# Fitting a nanobody to the loops and helices of a family 2 glycosyltransferase

This site posed a problem of mixed chemistry. Proline-rich loops and neighbouring helices presented methionines, aromatic rings and other nonpolar groups, with charged residues scattered among them. A binder has to cover such a surface closely without cutting off a charge from water and leaving it unpaired.

The target was a glycosyltransferase family 2 protein from Hyphomicrobiales, possibly a single domain of it, and the binder was a 124-residue nanobody (VHH). All structures and binding changes here came from a model's prediction of each variant's interface, not from measurement.

Target sequence: MADRAAMGTWMQKTGMQRKTASDRGERISVVIPAFNAEKYLAEAIGSVRRQSFPAAEIVVVDDGSTDRTAEIAKRFSGVTYVRQANAGVAAALNHGVRVARGDLIAFLSADDIWCDDKLALQRAALEGAASRLVFGHMLHFLSPELAPEEARGLVCPPDPMPAFSAGTMLTRLDTFRGIGELNETFAVGEFMDWYGRARDAGAEIVMLDAVVSRRRVHLGNQSTKALRQKSYAPVLKALIDRRRAAKTT

Starting nanobody: EVQLVESGGGVVQPGGSLRLSCAASGFTFRFYNMEWVRQAPGKGPEWVSSINASGRTTLYADSVKGRFTISRDNSKNTLYLQMNSLRPEDTALYYCARGLPFGDEPSPGLYDYSSQGTLVTVSS

In silico complex, binder last:
Amino acid sequence: MADRAAMGTWMQKTGMQRKTASDRGERISVVIPAFNAEKYLAEAIGSVRRQSFPAAEIVVVDDGSTDRTAEIAKRFSGVTYVRQANAGVAAALNHGVRVARGDLIAFLSADDIWCDDKLALQRAALEGAASRLVFGHMLHFLSPELAPEEARGLVCPPDPMPAFSAGTMLTRLDTFRGIGELNETFAVGEFMDWYGRARDAGAEIVMLDAVVSRRRVHLGNQSTKALRQKSYAPVLKALIDRRRAAKTT
Amino acid sequence: EVQLVESGGGVVQPGGSLRLSCAASGFTFRFYNMEWVRQAPGKGPEWVSSINASGRTTLYADSVKGRFTISRDNSKNTLYLQMNSLRPEDTALYYCARGLPFGDEPSPGLYDYSSQGTLVTVSS
């Protein structure tokens, strides 16, 4: 008797009247990992600031840059700048997630550009669902500053395509944290590993037909091809090991 | 509905060659990475090769590197595996599979649909 009355009184005294559902569920944190990103970072940040549904915060995680990356990031008012010793993209993404304070999380590579309606479309497709990951299509473009001879050797697919990547995803922050961090030991394929874990945990996958991100094609992309051939083996092994462990239980 | 239909299997002597084909329908083929996977008698599935959506990036298991060539023709919605210098240990049921859409990044071992499989037997 007294316990029930005290509980009701306690709730009234603490001001636990509910705000509207939108007030509690719609603040978006955007994490931009950056390493020697002086050429493109300003455009990346600009594309977040132009979103029709605004980001609540932009976190730039500087992965130990030696160029003008820090200077460029700090030029923008309202951008949270954090720096770490160089540890790779997975470490930078994880650092950004640890700093993030929103309800939803999205990621943008420092050399890419979001389409203006990305956050609006994906927020609507989340529908407040727990454990839903919303992706969208990606369109490649040649970076306009490339000299003709530089551009001739690059592959730039002409059509939009569906993309499971950190840069095309919107999800709840607590969903991301519940699945766990990106594996920082992977030089490539860290998001593929994370996606595999998310799917194994029963996350619902939604792929929008809309183009949400534009992937920049530039000379920096070329330097990682040989490493990718070598580096995907650990991600494949991790997937196989999880499947075998699941079958033995 | 996604359909993957492979062909080109058969019996061949050691050192011989075969070319596998995989015809795809029910989805936009050029959007997806593609995979070859094999399963030898008494063993689990083994990833063989991957090709990204554009066809420009290919990956191979160490056991087949230098002997097998993956390719695709996006205008014909067809995936290929050219197998040269075949060995008895290449004997397996070979599947094609639709790789998950990680953009133009290859996705080795990550796939959602696979074919029935075509048997390749390498024996003298």

Numbering runs sequentially along each chain and follows no antibody scheme. Residues belong to the nanobody unless marked as the target's. Each step was made on the best design so far and compared with it.

## The flank of CDR2 and the CDR3 loop

In step 1, L59H seemed strongly unfavorable to predicted binding when placed in the starting design. L59, just past CDR2, had rested against target Q229 and Y232, whereas the histidine variant could not be placed reliably on the target. A polar imidazole may be a poor substitute for leucine beside that tyrosine, though there were no dependable new contacts to check this against. Leucine stayed.

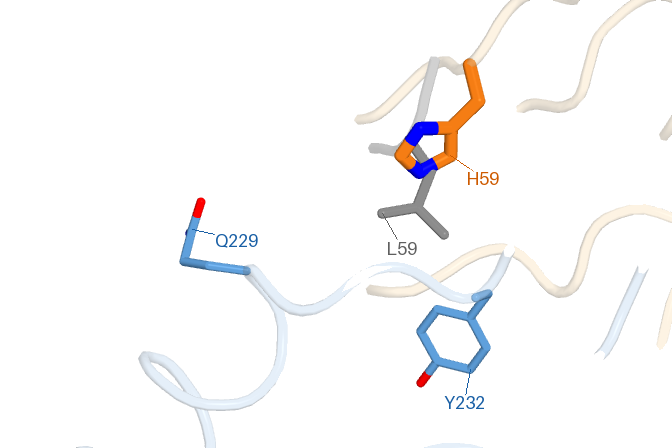
L59H beside target Q229 and Y232, with the old side chain in gray, the new one in orange and the target's residues in blue. Dashes in these pictures mark polar contacts in a single prediction; some don't hold up in repeat predictions, and the text doesn't count them.

The computed verdict on step 2, G103M, was reduced binding. This CDR3 glycine had only grazed target M138 and the loop from M161 to F164. Methionine reached target M138 and R215, but F31 in CDR1 lost its contact with target P160. The added bulk may have disturbed the fit nearby, and the edit was dropped.

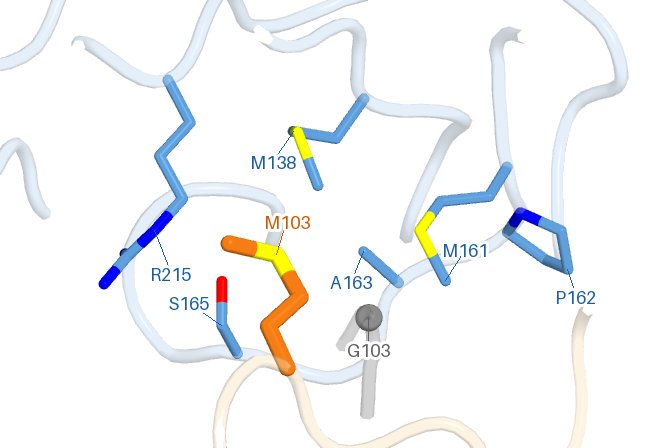
G103M with target M138, M161, P162, A163 and R215.

The L110G variant of step 3 was predicted to bind far less tightly than the best design so far. L110, late in CDR3, had lain against M192 and L239 on the target's helices. With glycine, no trustworthy binding arrangement emerged. Removing the side chain probably gave up nonpolar packing and loosened the loop, so leucine was retained.

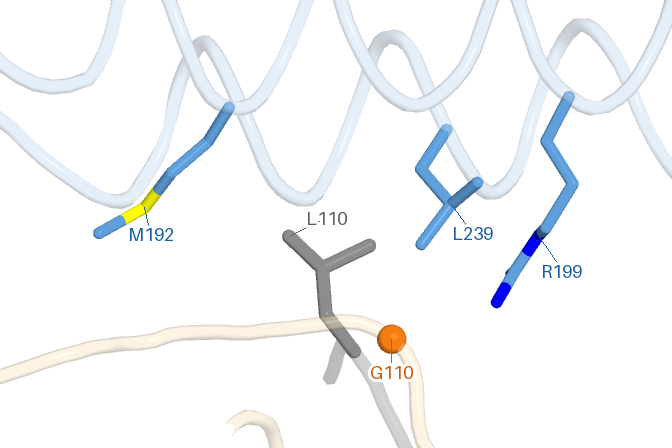
L110G, laid onto the earlier design's pose, with target M192, R199 and L239.

## The tip of CDR2

When S54N was introduced in step 4, the prediction was looser binding. Neither serine nor asparagine held a consistent contact with the target, so the contacts did not explain the loss. The edit was not kept.

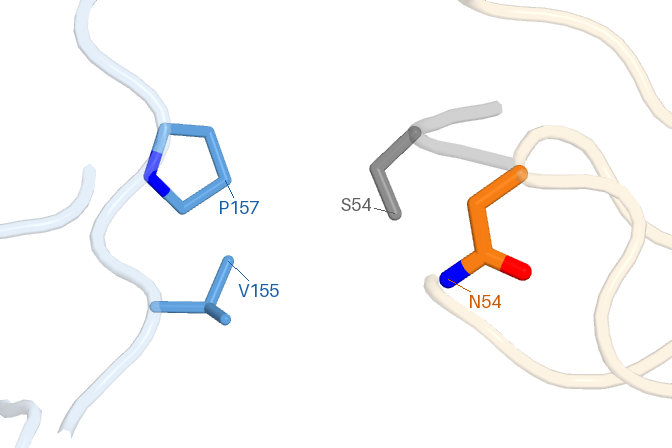
S54N near target V155 and P157.

In step 5, S54Y appeared favorable to modelled binding. Where serine had lacked a partner, tyrosine lay against target P157 and P158, although L100 lost its contact with target Y195. Aromatic faces often pair well with proline rings, which may have helped in this background. The Y54 variant became the best design so far.

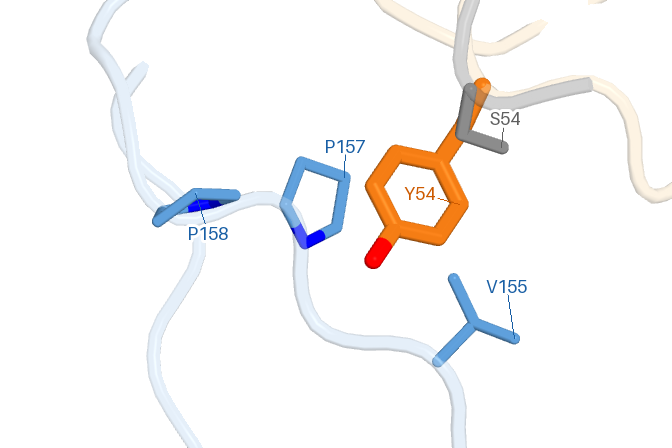
S54Y with target V155, P157 and P158.

## CDR3 and its neighbours across the site

For S107W, step 6, the verdict was sharply reduced binding in the prediction. S107 had just brushed target M192, and the tryptophan variant had no reliable placement. A light contact need not mean spare room, and the indole may simply have been too large for this part of CDR3. Serine stayed.

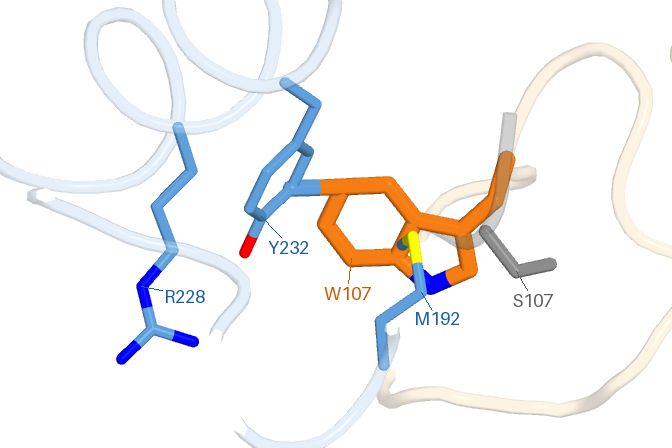
S107W with target M192, R228 and Y232.

The L100I variant of step 7 was expected to bind much more weakly than the best design so far. Leucine had leaned on target F164. Isoleucine touched both target F164 and Y195, and F102 picked up target F191, but the nanobody shifted on the site. R56, P101 and P106 lost their packing against target V155, P162 and Y232, respectively. Isoleucine branches closer to the backbone than leucine does, which may have reshaped the start of CDR3. This seemingly conservative edit was discarded.

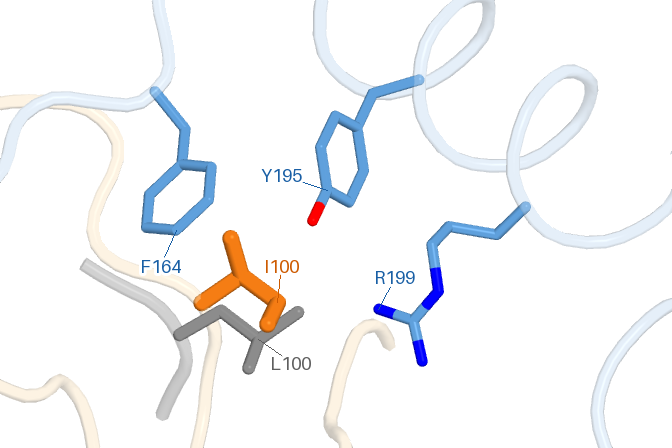
L100I with target F164, Y195 and R199.

With R30S and F102G introduced together in step 8, modelled binding became much looser. R30 in CDR1 had formed a salt bridge with target D159, and serine found no lasting partner. F102 had nestled against target F164, M192 and Y195, while glycine offered only a backbone hydrogen bond to target P162. The backbone hydrogen bond from P101 to target F164 also disappeared.

Elsewhere, Y54 gained a hydrogen bond to target H140, L100 regained target Y195, and D104 formed a salt bridge with target R215. These apparently could not make up for the losses, but the blame could not be divided between the edits. Neither was kept.

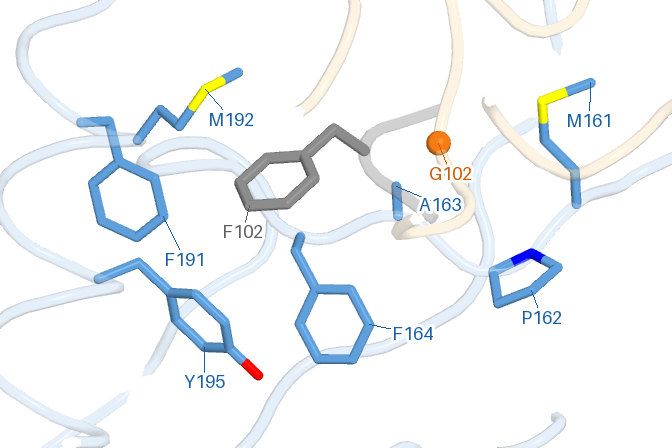
F102G with target P162, F164, F191, M192 and Y195.

In step 9, the pair L59Y and F102L seemed highly unfavorable to predicted binding. One edit put a larger ring where L59 had met target Q229 and Y232. The other removed the ring that had met target F164, M192 and Y195. No dependable complex resulted, and either change of shape could have been responsible. Both were dropped.

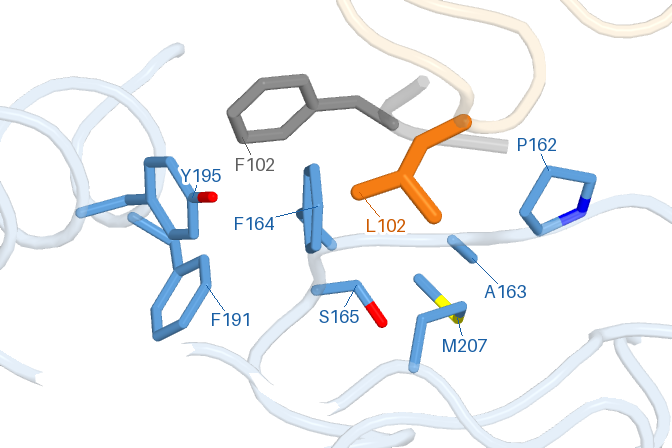
F102L, laid onto the earlier design's pose, with target P162, F164, F191 and Y195.

The computed verdict on G103P, step 10, was greatly reduced binding. In the best design so far, G103 made a backbone hydrogen bond with target P162. Proline exchanged this for packing against target M138, A163 and S165. L100 gained target Y195, D104 paired with target R215, and E105 packed against target Y232 as P106 lost that contact.

Proline has no backbone NH to donate and restricts the bends a chain can take. Together with the methionine result, this suggested that the position needed glycine's small size or flexibility more than extra contacts. Glycine stayed.

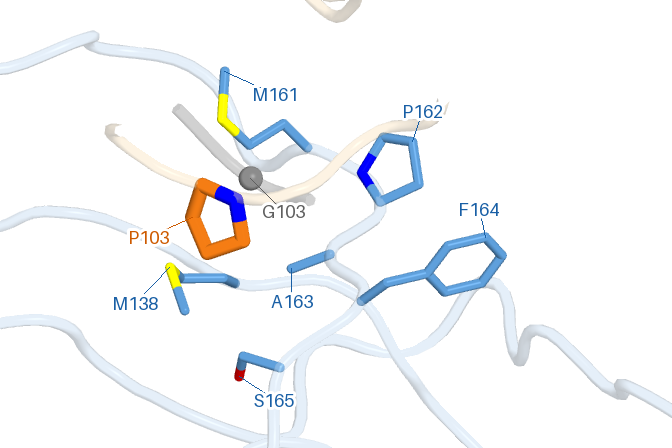
G103P with target M138, P162, A163, F164 and S165.

The variant carrying R30S and F102Y, step 11, was predicted to bind far less tightly than the best design so far. It removed the arginine that had paired with target D159 and added a hydroxyl to the ring lying among target F164, M192 and Y195. Its position on the target was left uncertain. A lost salt bridge or a buried hydroxyl could each be costly, but neither edit was tested alone. Both were set aside.

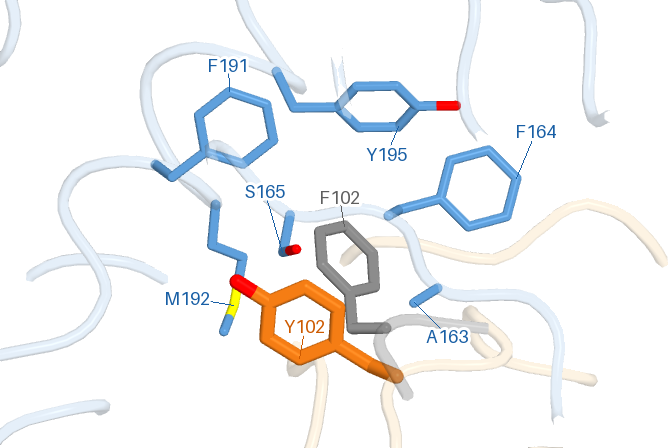
F102Y with target F164, F191, M192 and Y195.

When L110F was introduced in step 12, the prediction was tighter binding. Phenylalanine kept leucine's contacts with target M192 and L239 and also reached target V235. E105 gained packing against target Y232, while P108 lost its contact with target M192. The larger nonpolar side chain probably filled this helical patch better, consistent with the loss predicted for glycine. F110 was carried forward alongside Y54.

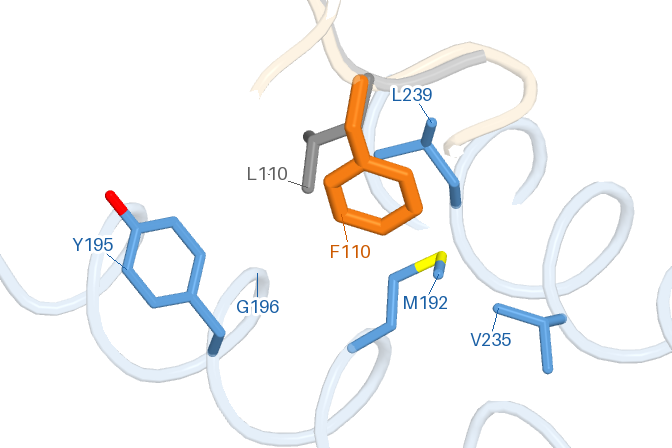
L110F with target M192, Y195, G196, V235 and L239.

## Around the target's histidines and charged residues

In step 13, D104T appeared very unfavorable to modelled binding. D104 in CDR3 had made only glancing contact with target H140, yet the threonine variant could not be positioned with any confidence. That contact hardly explained so large a loss. The negative charge near target R215 may have mattered, or threonine's branching may have altered the loop. Aspartate was retained.

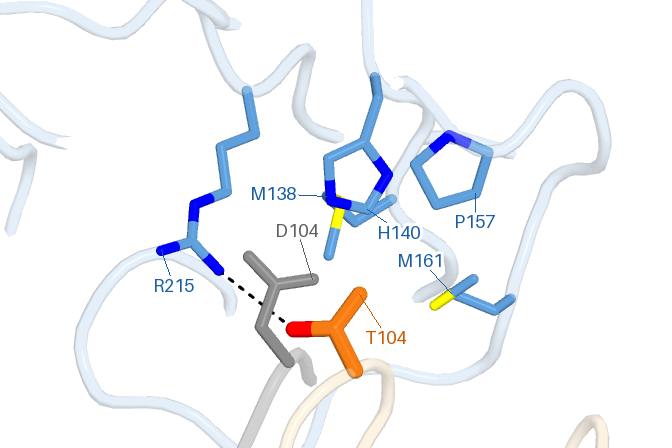
D104T with target M138, H140, P157, M161 and R215.

The verdict on step 14, which combined F31W and R56D, was improved binding in the prediction. In CDR1, tryptophan preserved phenylalanine's packing against target M161 and P162 and extended it to H137 on a target strand. In CDR2, R56 had touched target V155 and made a backbone hydrogen bond to target K225, whereas aspartate formed a salt bridge with that lysine. E105 also gained a salt bridge with target R228.

Broader ring packing and better charge matching were both plausible causes, and neither edit could be credited alone. Both entered the best design so far.

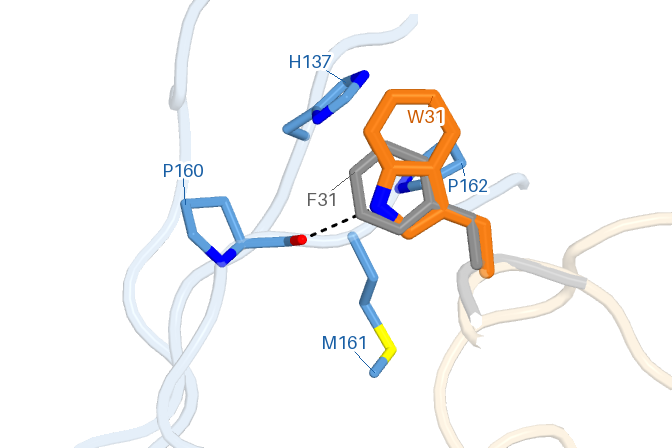
F31W with target H137, P160, M161 and P162.

The E105W variant of step 15 was expected to bind much less tightly than that new best. The CDR3 glutamate had held the salt bridge to target R228 and a hydrogen bond to target Y232. Tryptophan instead spread over target V188, R228, Q229 and Y232. Y54 gained target M161 and L100 gained target Y195, while D104 lost its packing against target H140. P106 traded its packing against target Y232 for a backbone hydrogen bond. The wider coverage seemed a poor exchange for well-matched polar interactions, and glutamate stayed.

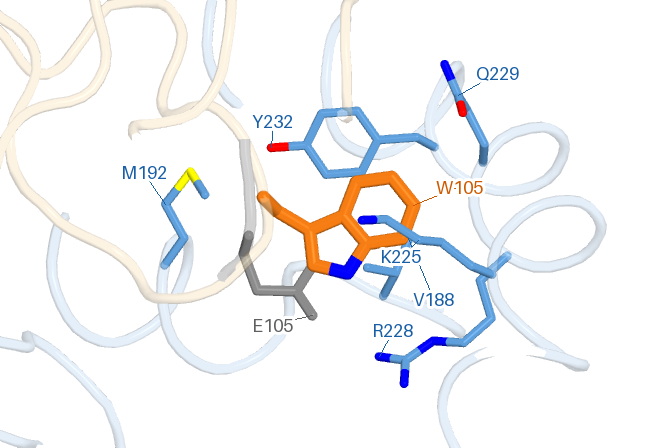
E105W with target V188, K225, R228, Q229 and Y232.

## The target's helical patch and proline-rich loop

With F110T introduced in step 16, computed binding became far looser. Phenylalanine had sat against target M192 and L239, but threonine only skimmed the latter. W31, D104 and P106 lost their packing against target H137, H140 and Y232, respectively. Y54 did reach target M161, and Y111 gained a backbone hydrogen bond to target R243. Like glycine, threonine was probably too small to cover this nonpolar patch, so F110 remained.

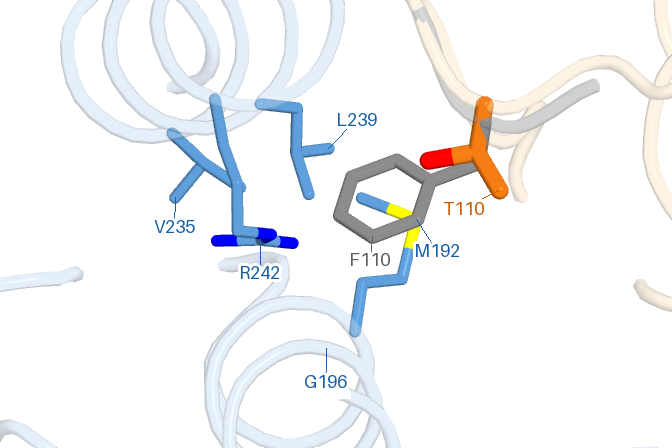
F110T with target M192, G196, V235, L239 and R242.

In step 17, Y54N seemed inconsequential for predicted binding. Tyrosine now lay against target V155 and P157, and asparagine kept only the proline contact. Earlier, asparagine had fared worse than serine and tyrosine better, so the near tie suggested that this position depended on its surroundings, which by now included D56. With no clear gain from the edit, Y54 stayed.

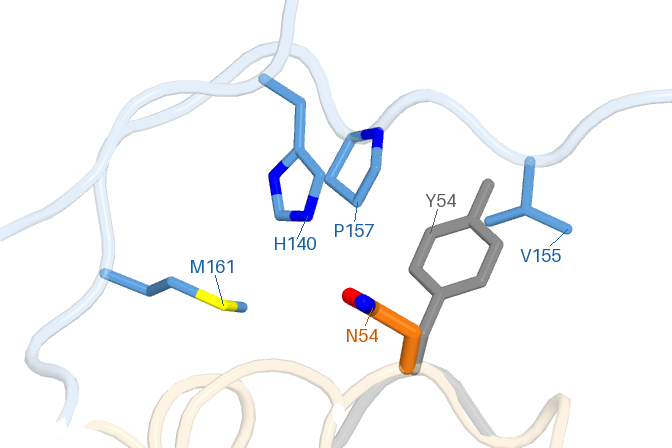
Y54N with target H140, V155, P157 and M161.

## The interface as a whole

The best design overall came from step 14 and carried F31W, S54Y, R56D and L110F. It was predicted to bind far better than the start, and its interface was modelled with confidence.

Final nanobody: EVQLVESGGGVVQPGGSLRLSCAASGFTFRWYNMEWVRQAPGKGPEWVSSINAYGDTTLYADSVKGRFTISRDNSKNTLYLQMNSLRPEDTALYYCARGLPFGDEPSPGFYDYSSQGTLVTVSS

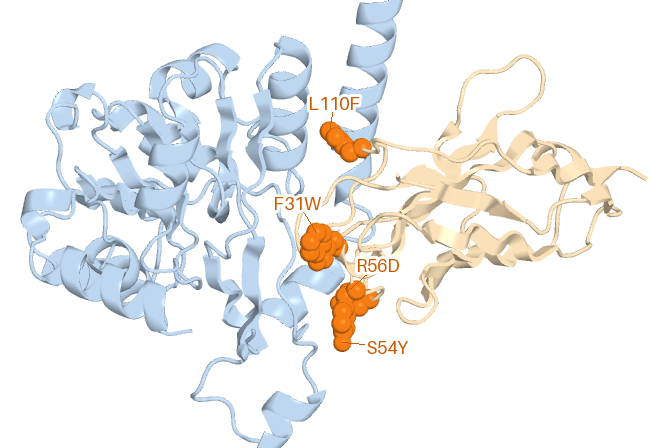
The whole final complex, with the target in pale blue, the binder in pale orange and the side chains that differ from the start as orange spheres.

The predictions favored a nonpolar core supplied mainly by CDR3. L100, P101 and F102 gathered around target F164, with P101 hydrogen bonding to its backbone and F102 also covering target M192 and Y195. Position 110 called for a large hydrophobic side chain against target M192 and L239, and phenylalanine was the best of those tried. L59, P106 and P108 surrounded target Y232, while W47 covered target L236.

Around that core, the favored design matched charges: R30 with target D159, D56 with target K225, D104 with target R215, and E105 with target R228. It also set the aromatic W31 and Y54 against the target's proline-rich loop, although asparagine served about as well at 54 in the final background. The evidence for positions 30, 31, 56 and 102 came only from paired edits.

The predictions disfavored small residues at 110, histidine at 59, isoleucine at 100, tryptophan at 107, and the replacements tried for G103, D104 and E105. Added contacts alone were a poor guide on this target, since several variants gained them while giving up a salt bridge, a backbone hydrogen bond or the existing pose, and were predicted to bind much more weakly.